Side-chain replacements in a nanobody directed at a bacterial DUF5615 protein

The target was a bacterial DUF5615 domain-containing protein, or possibly one domain of it: MRILTNENIPTAAVEALRSAGHDVVAVGAVARGSSDKMVLQLAVQENRLLLTFDKDFGELAFGDLHATAGVILLRISARSPSAVADMVVRAIARRDDWGGHFSVIDDTQTRMTALPKRG

The starting nanobody, numbered sequentially along its chain, was: QVQLQESGGGLVQAGGSLRLSCAASGNFSRLTYSGWYRQAPGKERELVAGINSVGLTNYADSVKGRFTISRDNAKNTVYLQMNSLKPEDTAVYYCAVLAGLRTASRRLEPYWGQGTQVTVSS

Here is the predicted structure of the unmutated complex.
């Protein structure tokens, strides 16, 4: 998968995703502090799945008709870098249909909602 | 594979202006994001301003209305116009980019400049 991680995604998770074969761009490496709109626009422009803890991307993704690669919102209780890394790598590997969806991953399940398509 | 050359820093009196430049060179096909960051002694590096390839900008609250980021795509150069400078703007200013490399055009890689000192005297 081609992924863009928001700045609050731990470095350990970025590294674990890369070791699993994903092409990952980390906002925290060079674009830290960017607005949510800037981050989402980078993900859309580069056809990358956005990975975030920030629920505010839900409003942007559904209000913008262009989040075509998808958004994953993490709602997990564990926050240690290694626990996040393990969870994310396993969760992403379980499916190949992340594109076009706003997906919420919590401790027990994944909920997926189709995003509006560009008309 | 990408080099960033910052210029325009220096010493200026409070209320003065400076214009920083960051010229990118190397083996890249696109710059999707360019930004200016700053780090004062004893503080963490913080965003000052960012701009993407279609002209969307964002600014730190502390510089809104005083600083303007812009770019010249023909020169692969990003600028920071800093007006109404204050002593608290004193820091090392770094430019940073996300670059799509010609050798791996689907990948984006981060690059940082070496930093330029801005000192604002009261």
């Amino acid at each position: 998968m081609r992924i863009l991680t928001n700045e609050n995604i731990p470095t350990a998770a970025v590294e674990a995703l890369r070791s699993a074969g994903h092409d990952v761009v980390a906002v925290g490496a060079v674009a830290r502090g960017s607005s949510d709109k800037m981050v989402l626009q980078l993900a859309v422009q580069e056809n990358r799945l956005l990975l975030t803890f920030d629920k505010d991307f839900g409003e942007l993704a559904f209000g913008d008709l262009h989040a075509t690669a998808g958004v994953i919102l993490l709602r997990i209780s564990a926050r240690s870098p290694s626990a996040v890394a393990d969870m994310v790598v396993r969760a992403i590997a379980r499916r190949d249909d992340w594109g076009g969806h706003f997906s919420v991953i919590d401790d027990t399940q994944t909920r997926m909602t189709a995003l509006p398509k560009r008309g | 594979q990408v080099q960033l050359q910052e210029s325009g820093g220096g010493l200026v009196q409070a209320g003065g202006s400076l214009r920083l430049s960051c010229a990118a060179s190397g083996n890249f096909s696109r710059l999707t994001y360019s930004g200016w960051y700053r780090q004062a002694p004893g503080k963490e590096r913080e965003l000052v301003a960012g701009i993407n390839s279609v002209g969307l900008t964002n600014y730190a609250d502390s510089v809104k209305g005083r600083f303007t980021i812009s770019r010249d795509n023909a020169k692969n150069t990003v600028y920071l116009q800093m007006n109404s400078l204050k002593p608290e703007d004193t820091a090392v200013y770094y430019c940073a980019v996300l670059a799509g490399l010609r050798t791996a055009s689907r990948r984006l890689e981060p690059y940082w400049g070496q930093g330029t000192q801005v000192t604002v005297s009261s």

All structures and effects described here came from computational prediction, and none was measured in the laboratory.

The first variant carried L56Q in CDR2, where the leucine had rested against K37 and M38 in a target helix. The replacement was predicted to impair binding and was dropped. The nanobody adopted a different pose, with Q56 only grazing the target's Q45. A polar amide was probably a poor substitute for leucine against methionine and the hydrocarbon stem of lysine.

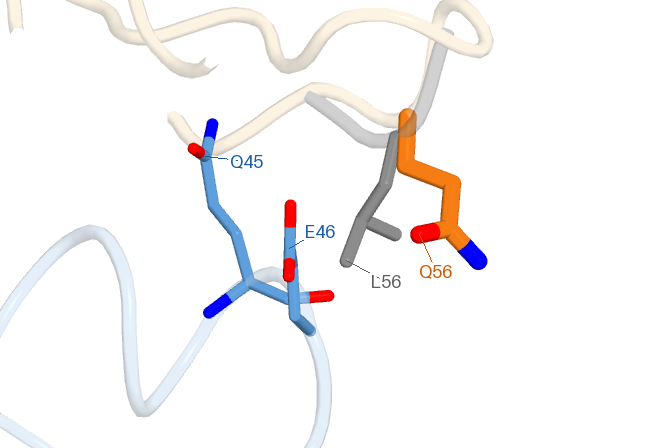
L56Q near the target's Q45 and E46, with the old binder overlaid on the new pose, the old side chain in gray, the new one in orange and target residues in blue. The close-ups each come from a single predicted structure, whose polar contacts are dashed; a bond that most other predictions lack is treated as absent in the text.

N58W in CDR2 was paired with P110L in CDR3. N58 had lightly brushed the target's G33, S34, S35 and M38, while P110 lay against its V30. Computed binding went down, so the parent sequence was retained. The pose shifted, leaving W58 in faint contact with the target's K37 and Q41, and L110 against V30 and M38. The added bulk may have displaced the nanobody, though either replacement could have been responsible.

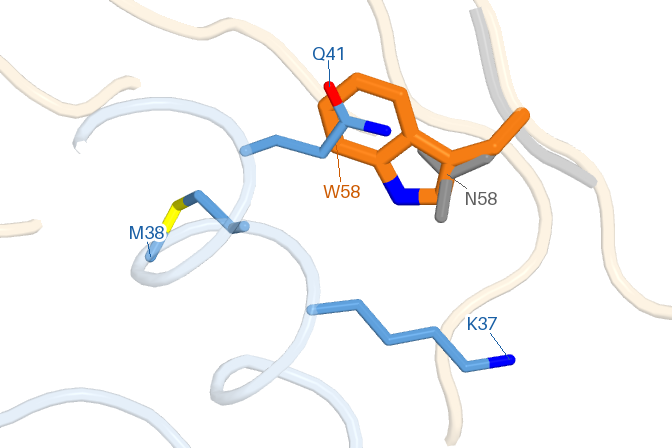
N58W with the target's K37, M38 and Q41, the old binder overlaid on the new pose.

N52L changed a CDR2 asparagine that had touched the target's M38 and hydrogen-bonded to its Q41. It was predicted to stabilize the complex, and this variant became the parent sequence. L52 nestled against M38, Q41 and L42, while the nanobody's V54 and L56 gained contact with Q41, and its N58 with M38. Covering this largely nonpolar face of the helix was apparently worth more than the lost hydrogen bond.

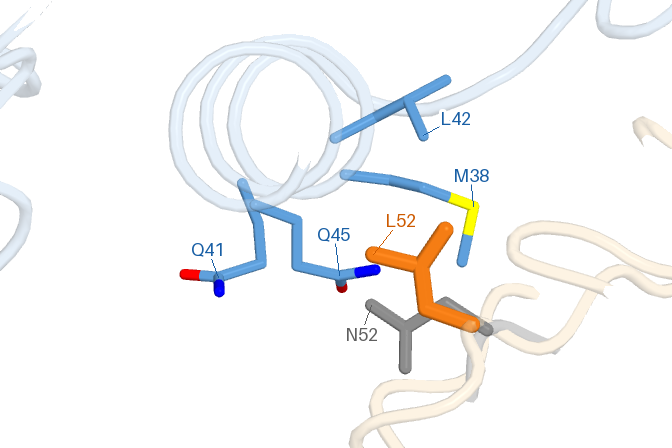
N52L with the target's M38, Q41, L42 and Q45.

L56Q was then made in the new parent, where L56 touched the target's K37, M38 and Q41. It was predicted to diminish binding and was set aside. Q56 still reached M38 and Q41 but lost K37, and the nanobody's V54 came away from Q41. The same result in two backgrounds suggested a preference for a nonpolar side chain here.

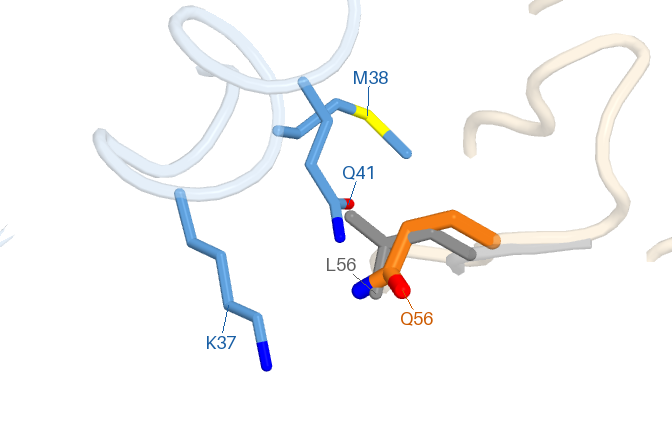
L56Q with the target's K37, M38 and Q41.

Another variant combined V54H in CDR2 with L108M in CDR3. V54 had leaned on the target's Q41, and L108 on its V25 and E46. The pair was predicted to be severely damaging and was discarded. H54 lay against Q45 instead, while M108 kept the leucine's partners. The nanobody's L56 lost the target's K37, and the backbone of its R106 lost a hydrogen bond to the target's R2. Both loops were disturbed, so neither replacement could be singled out.

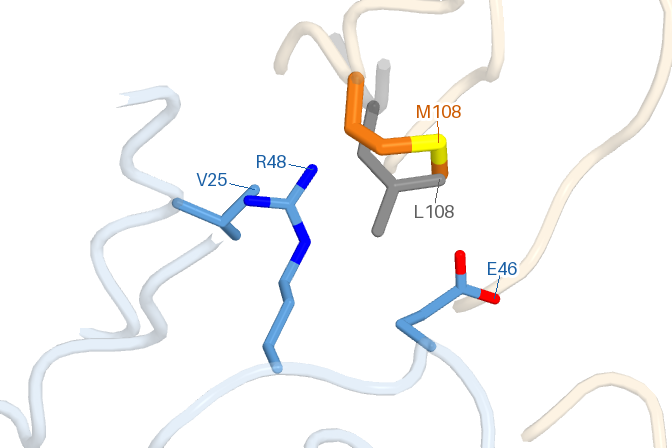
L108M with the target's V25, E46 and R48.

Y33N replaced a CDR1 tyrosine that had sat against the target's A31 and M38. It was predicted to destabilize the complex greatly, and the tyrosine stayed. No reliable binding arrangement emerged for the variant. The aromatic ring probably filled space between the target's loop and helix that a short, polar asparagine could not.

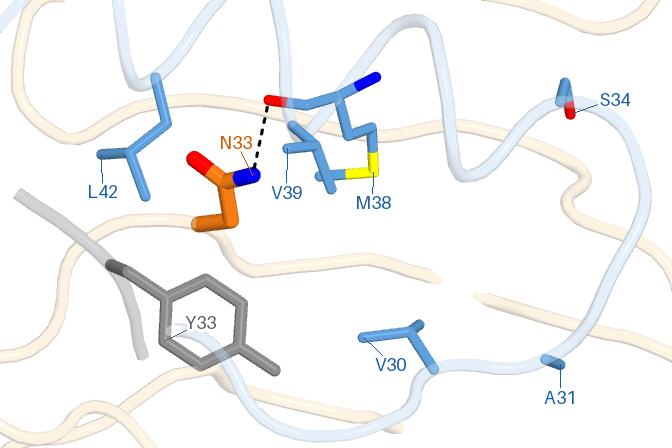
Y33N with the target's V30, A31, S34, M38, V39 and L42.

In CDR3, L98I altered a leucine in contact with the target's V25 and V30. Computed binding fell, and the parent sequence was unchanged. I98 held on to V30 but no longer reached V25, although the nanobody's L108 picked up the target's R48. Isoleucine is as large as leucine but branches closer to the backbone, which seemed less suited to spanning the two valines.

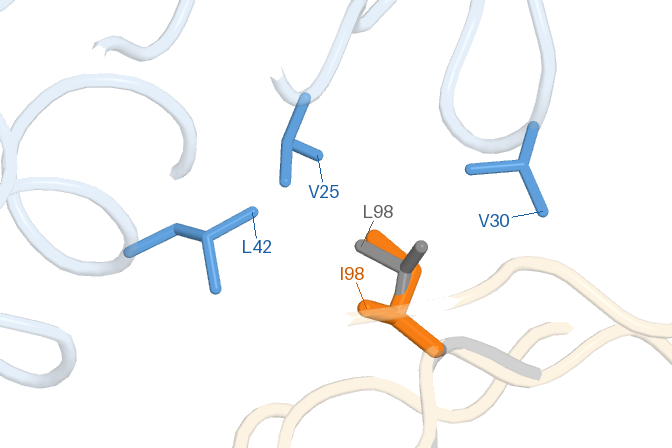
L98I with the target's V25, V30 and L42.

L52S and L56Q were introduced together in CDR2. L52 had covered the target's M38, Q41 and L42, and L56 its K37, M38 and Q41. The combination was predicted to impair binding sharply and was rejected. The variant could not be placed on the target with confidence. Because L56Q alone had cost less, the small, polar S52 probably added to the damage by stripping more nonpolar surface from the same patch.

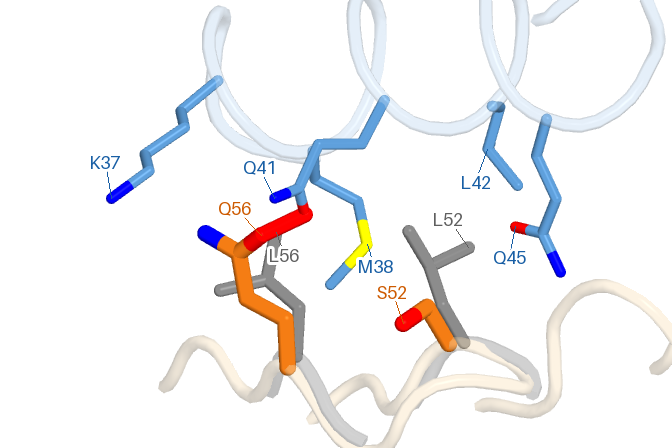
L52S and L56Q with the target's K37, M38, Q41, L42 and Q45.

V54S was combined with L56M, at CDR2 positions where the valine touched the target's Q41 and the leucine its K37, M38 and Q41. The pair was predicted to be tolerated, with essentially no change, and the parent sequence was kept. S54 only skimmed Q41 and Q45, M56 retained M38 and Q41, and the nanobody's N58 gained the target's S34. Like glutamine, methionine lost K37, so that contact may have mattered less than keeping position 56 nonpolar.

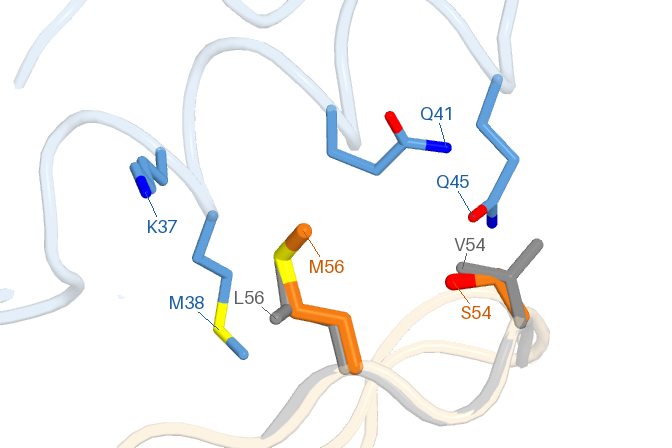
V54S and L56M with the target's K37, M38, Q41 and Q45.

A96Y enlarged a residue at the base of CDR3 that had made only slight contact with the target's V30. It was predicted to be highly damaging and was not carried forward. Y96 pressed against V30 and hydrogen-bonded to its backbone, but the nanobody's framework residue Y37 lost its own bond to that backbone. The nanobody's N58 also lost a backbone bond with the target's S35, and L98 lost the target's V25. The large ring apparently made its contacts at the expense of existing ones.

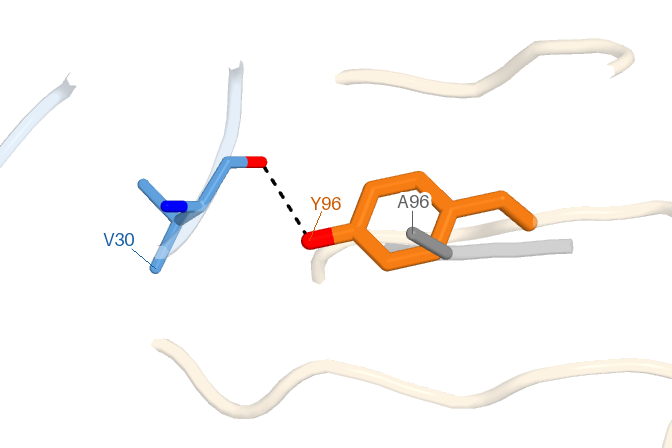
A96Y with the target's V30.

L52F put an aromatic ring in place of the CDR2 leucine lying on the target's M38, Q41 and L42. Computed binding dropped steeply, and the leucine was retained. The modelling gave no dependable pose. Being hydrophobic was evidently not enough at this position, and the rigid ring may have been too large for the space against the helix.

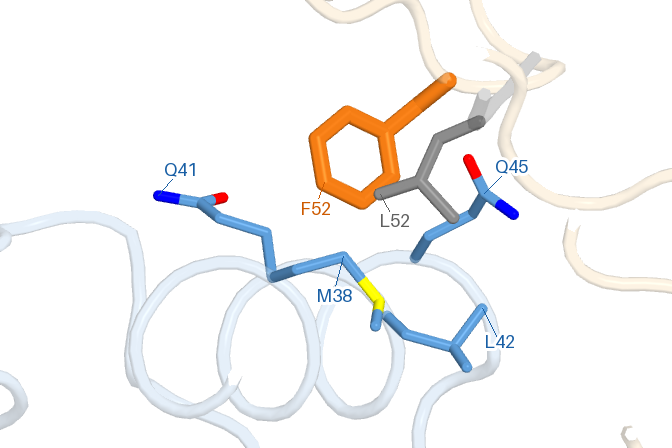
L52F with the target's M38, Q41, L42 and Q45.

T32V in CDR1 was tested with N58D in CDR2. T32 had touched the target's E46, while N58 touched its M38 and hydrogen-bonded to the backbone of its S35. The pair was predicted to improve binding, and both replacements entered the parent sequence. V32 stayed against E46, and D58 kept the asparagine's contacts while adding packing and a further hydrogen bond with S35. The nanobody's W112 regained a bond to the target's A29 backbone, although its Y33 lost M38. A carboxylate accepts hydrogen bonds well from serine, which may explain the gain, but neither replacement was tested alone.

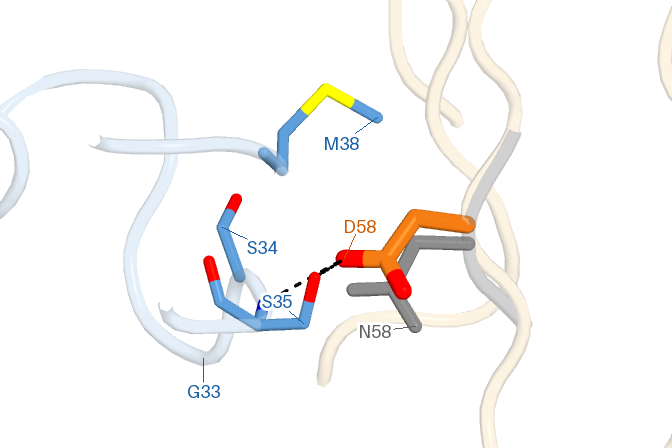
N58D with the target's G33, S34, S35 and M38.

L108S shortened the CDR3 residue that had rested on the target's V25 and E46. It was predicted to boost binding and was adopted into the parent sequence. S108 gave up that packing and formed a hydrogen bond with E46. In CDR1, the backbone of V32 gained a bond to the target's Q45 and Y33 reached the target's V30, while the nanobody's Y37 and R106 lost some contacts. A small hydroxyl-bearing residue probably suited the charged glutamate better than leucine had.

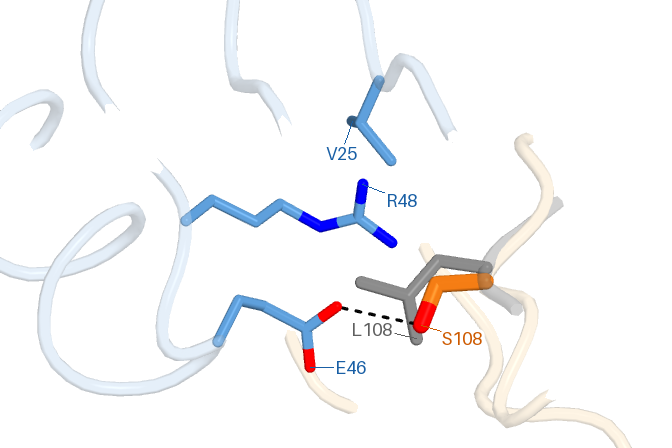
L108S with the target's V25, E46 and R48.

S105G removed a CDR3 side chain that had scarcely reached the target's R2 and D23. It was predicted to leave binding about the same and was not adopted. G105 remained just as marginal, while the neighboring R106 gained contact with the target's R2. The serine appeared to contribute little at this edge of the interface.

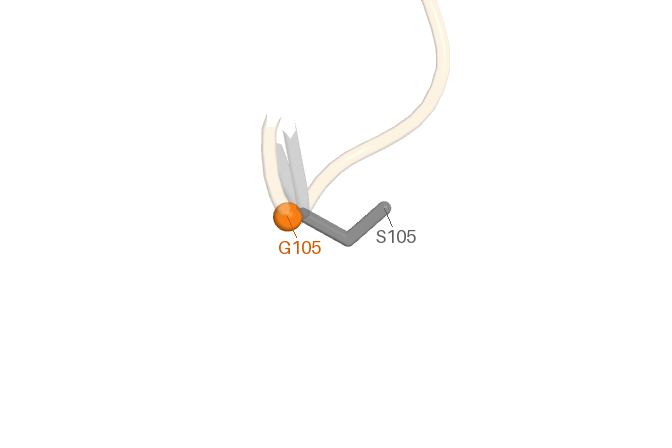
S105G, with no target residue close enough to be drawn.

P110R exchanged the CDR3 proline on the target's V30 for a long, charged residue. It was predicted to destabilize the complex markedly, and the parent sequence stood. R110 touched the target's A29 and V30 and hydrogen-bonded to the A29 backbone. However, the nanobody's S108 lost its bond to E46, and its Y37 and D58 lost packing against the target's R32 and S35, respectively. Proline restricts the backbone, and may have been holding CDR3 in a shape that supported the wider interface.

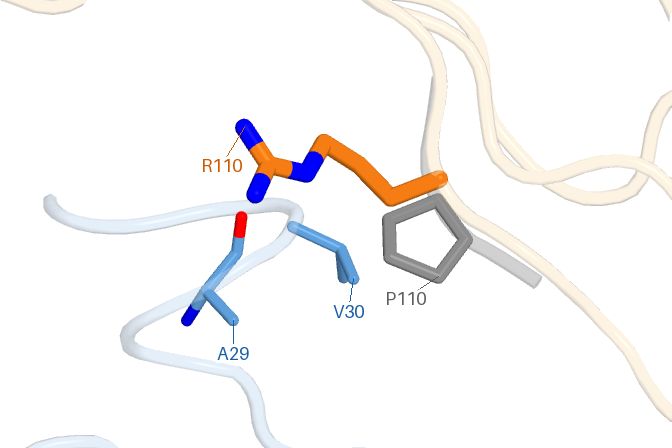
P110R with the target's A29 and V30.

P110I placed a branched, nonpolar residue at the same site, where proline met the target's V30. It was predicted to diminish binding strongly and was discarded. I110 touched A29 and V30, but the nanobody's L98 lost V30. The framework residue Y37 also left the target's R32, moving its hydrogen bond to the V30 backbone. Since leucine, arginine and isoleucine had all appeared in poorer variants, proline's compact ring seemed more important than polarity.

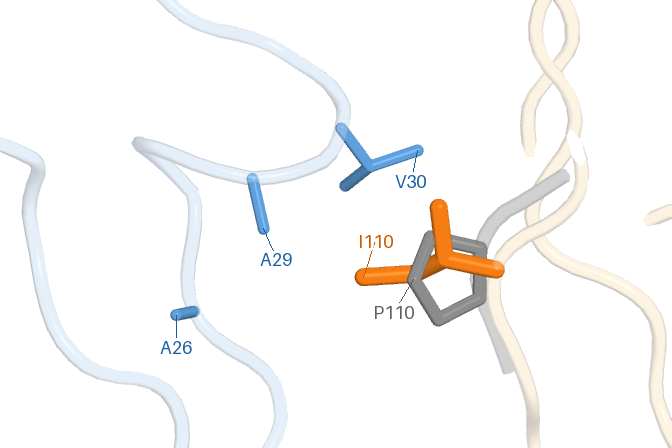
P110I with the target's A26, A29 and V30.

L52Q and D58N were combined in CDR2. L52 had lain on the target's M38, Q41 and L42, while D58 hydrogen-bonded to its S35 and touched S35 and M38. Computed binding went far down, and neither replacement was kept. No trustworthy pose was found. Asparagine at 58 had been compatible with a defined pose in earlier parents, so the polar Q52 was the likelier main cause, although the two effects were not separated.

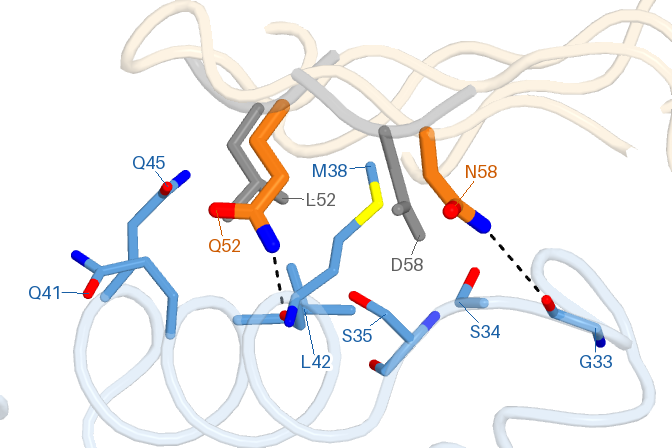
L52Q and D58N with the target's G33, S34, S35, M38, Q41, L42 and Q45.

L98P and S108T were made together in CDR3, where L98 bridged the target's V25 and V30 and S108 hydrogen-bonded to its E46. The pair was predicted to impair binding severely and was dropped. The pose shifted, P98 kept only V30, and T108 lost E46, instead bonding through its backbone to the target's R32. The loss of V25 echoed L98I, and proline may also have distorted the loop, but the threonine's share remained unknown.

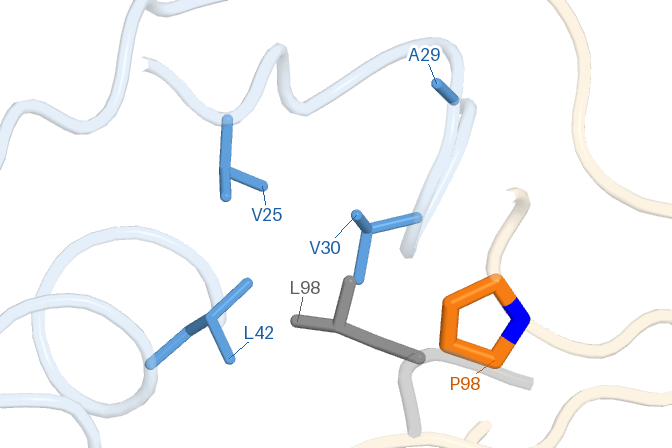
L98P with the target's V25, A29, V30 and L42.

The best design carried T32V, N52L, N58D and L108S. It had a confidently modelled interface and was predicted to bind far better than the starting nanobody.

Its sequence was: QVQLQESGGGLVQAGGSLRLSCAASGNFSRLVYSGWYRQAPGKERELVAGILSVGLTDYADSVKGRFTISRDNAKNTVYLQMNSLKPEDTAVYYCAVLAGLRTASRRSEPYWGQGTQVTVSS

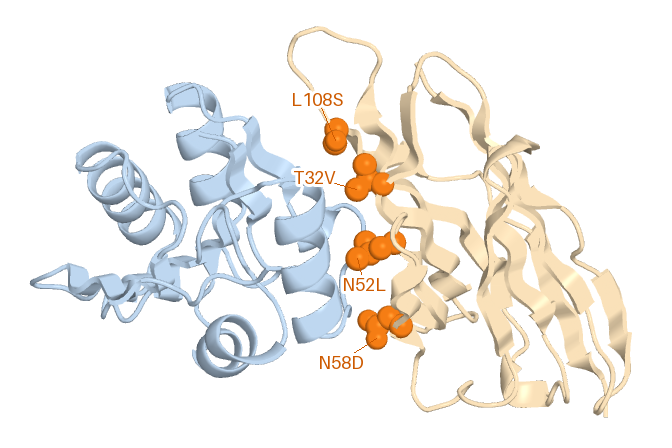
The whole final complex, with the target in pale blue, the nanobody in pale orange and the side chains that differ from the start as orange spheres.

Overall, the predictions favored well-fitted nonpolar side chains on two patches of the target. On the helix bearing K37, M38, Q41 and L42, they called for leucine at nanobody position 52 and a nonpolar residue at 56, with methionine tolerated there alongside V54S. Around the target's V25, V30 and A31, they favored the nanobody's aromatic Y33, leucine at 98 and compact proline at 110, with A96 left small. The framework residues Y37 and W112 also contacted this region but were never varied.

Beside these patches, the predictions favored short polar partners: serine at 108 for the target's E46, and aspartate at 58 for its S35, the latter assessed only together with valine at 32. The nanobody's R30 salt bridge to E46 and S53 hydrogen bond to Q45 were present in the best design, though their worth was untested. The changes to avoid were polar or aromatic residues at 52, glutamine at 56, a small polar residue at 33, bulk at 96, and loss of L98 or P110. New contacts with this target were no guarantee of better predicted binding when they displaced existing ones.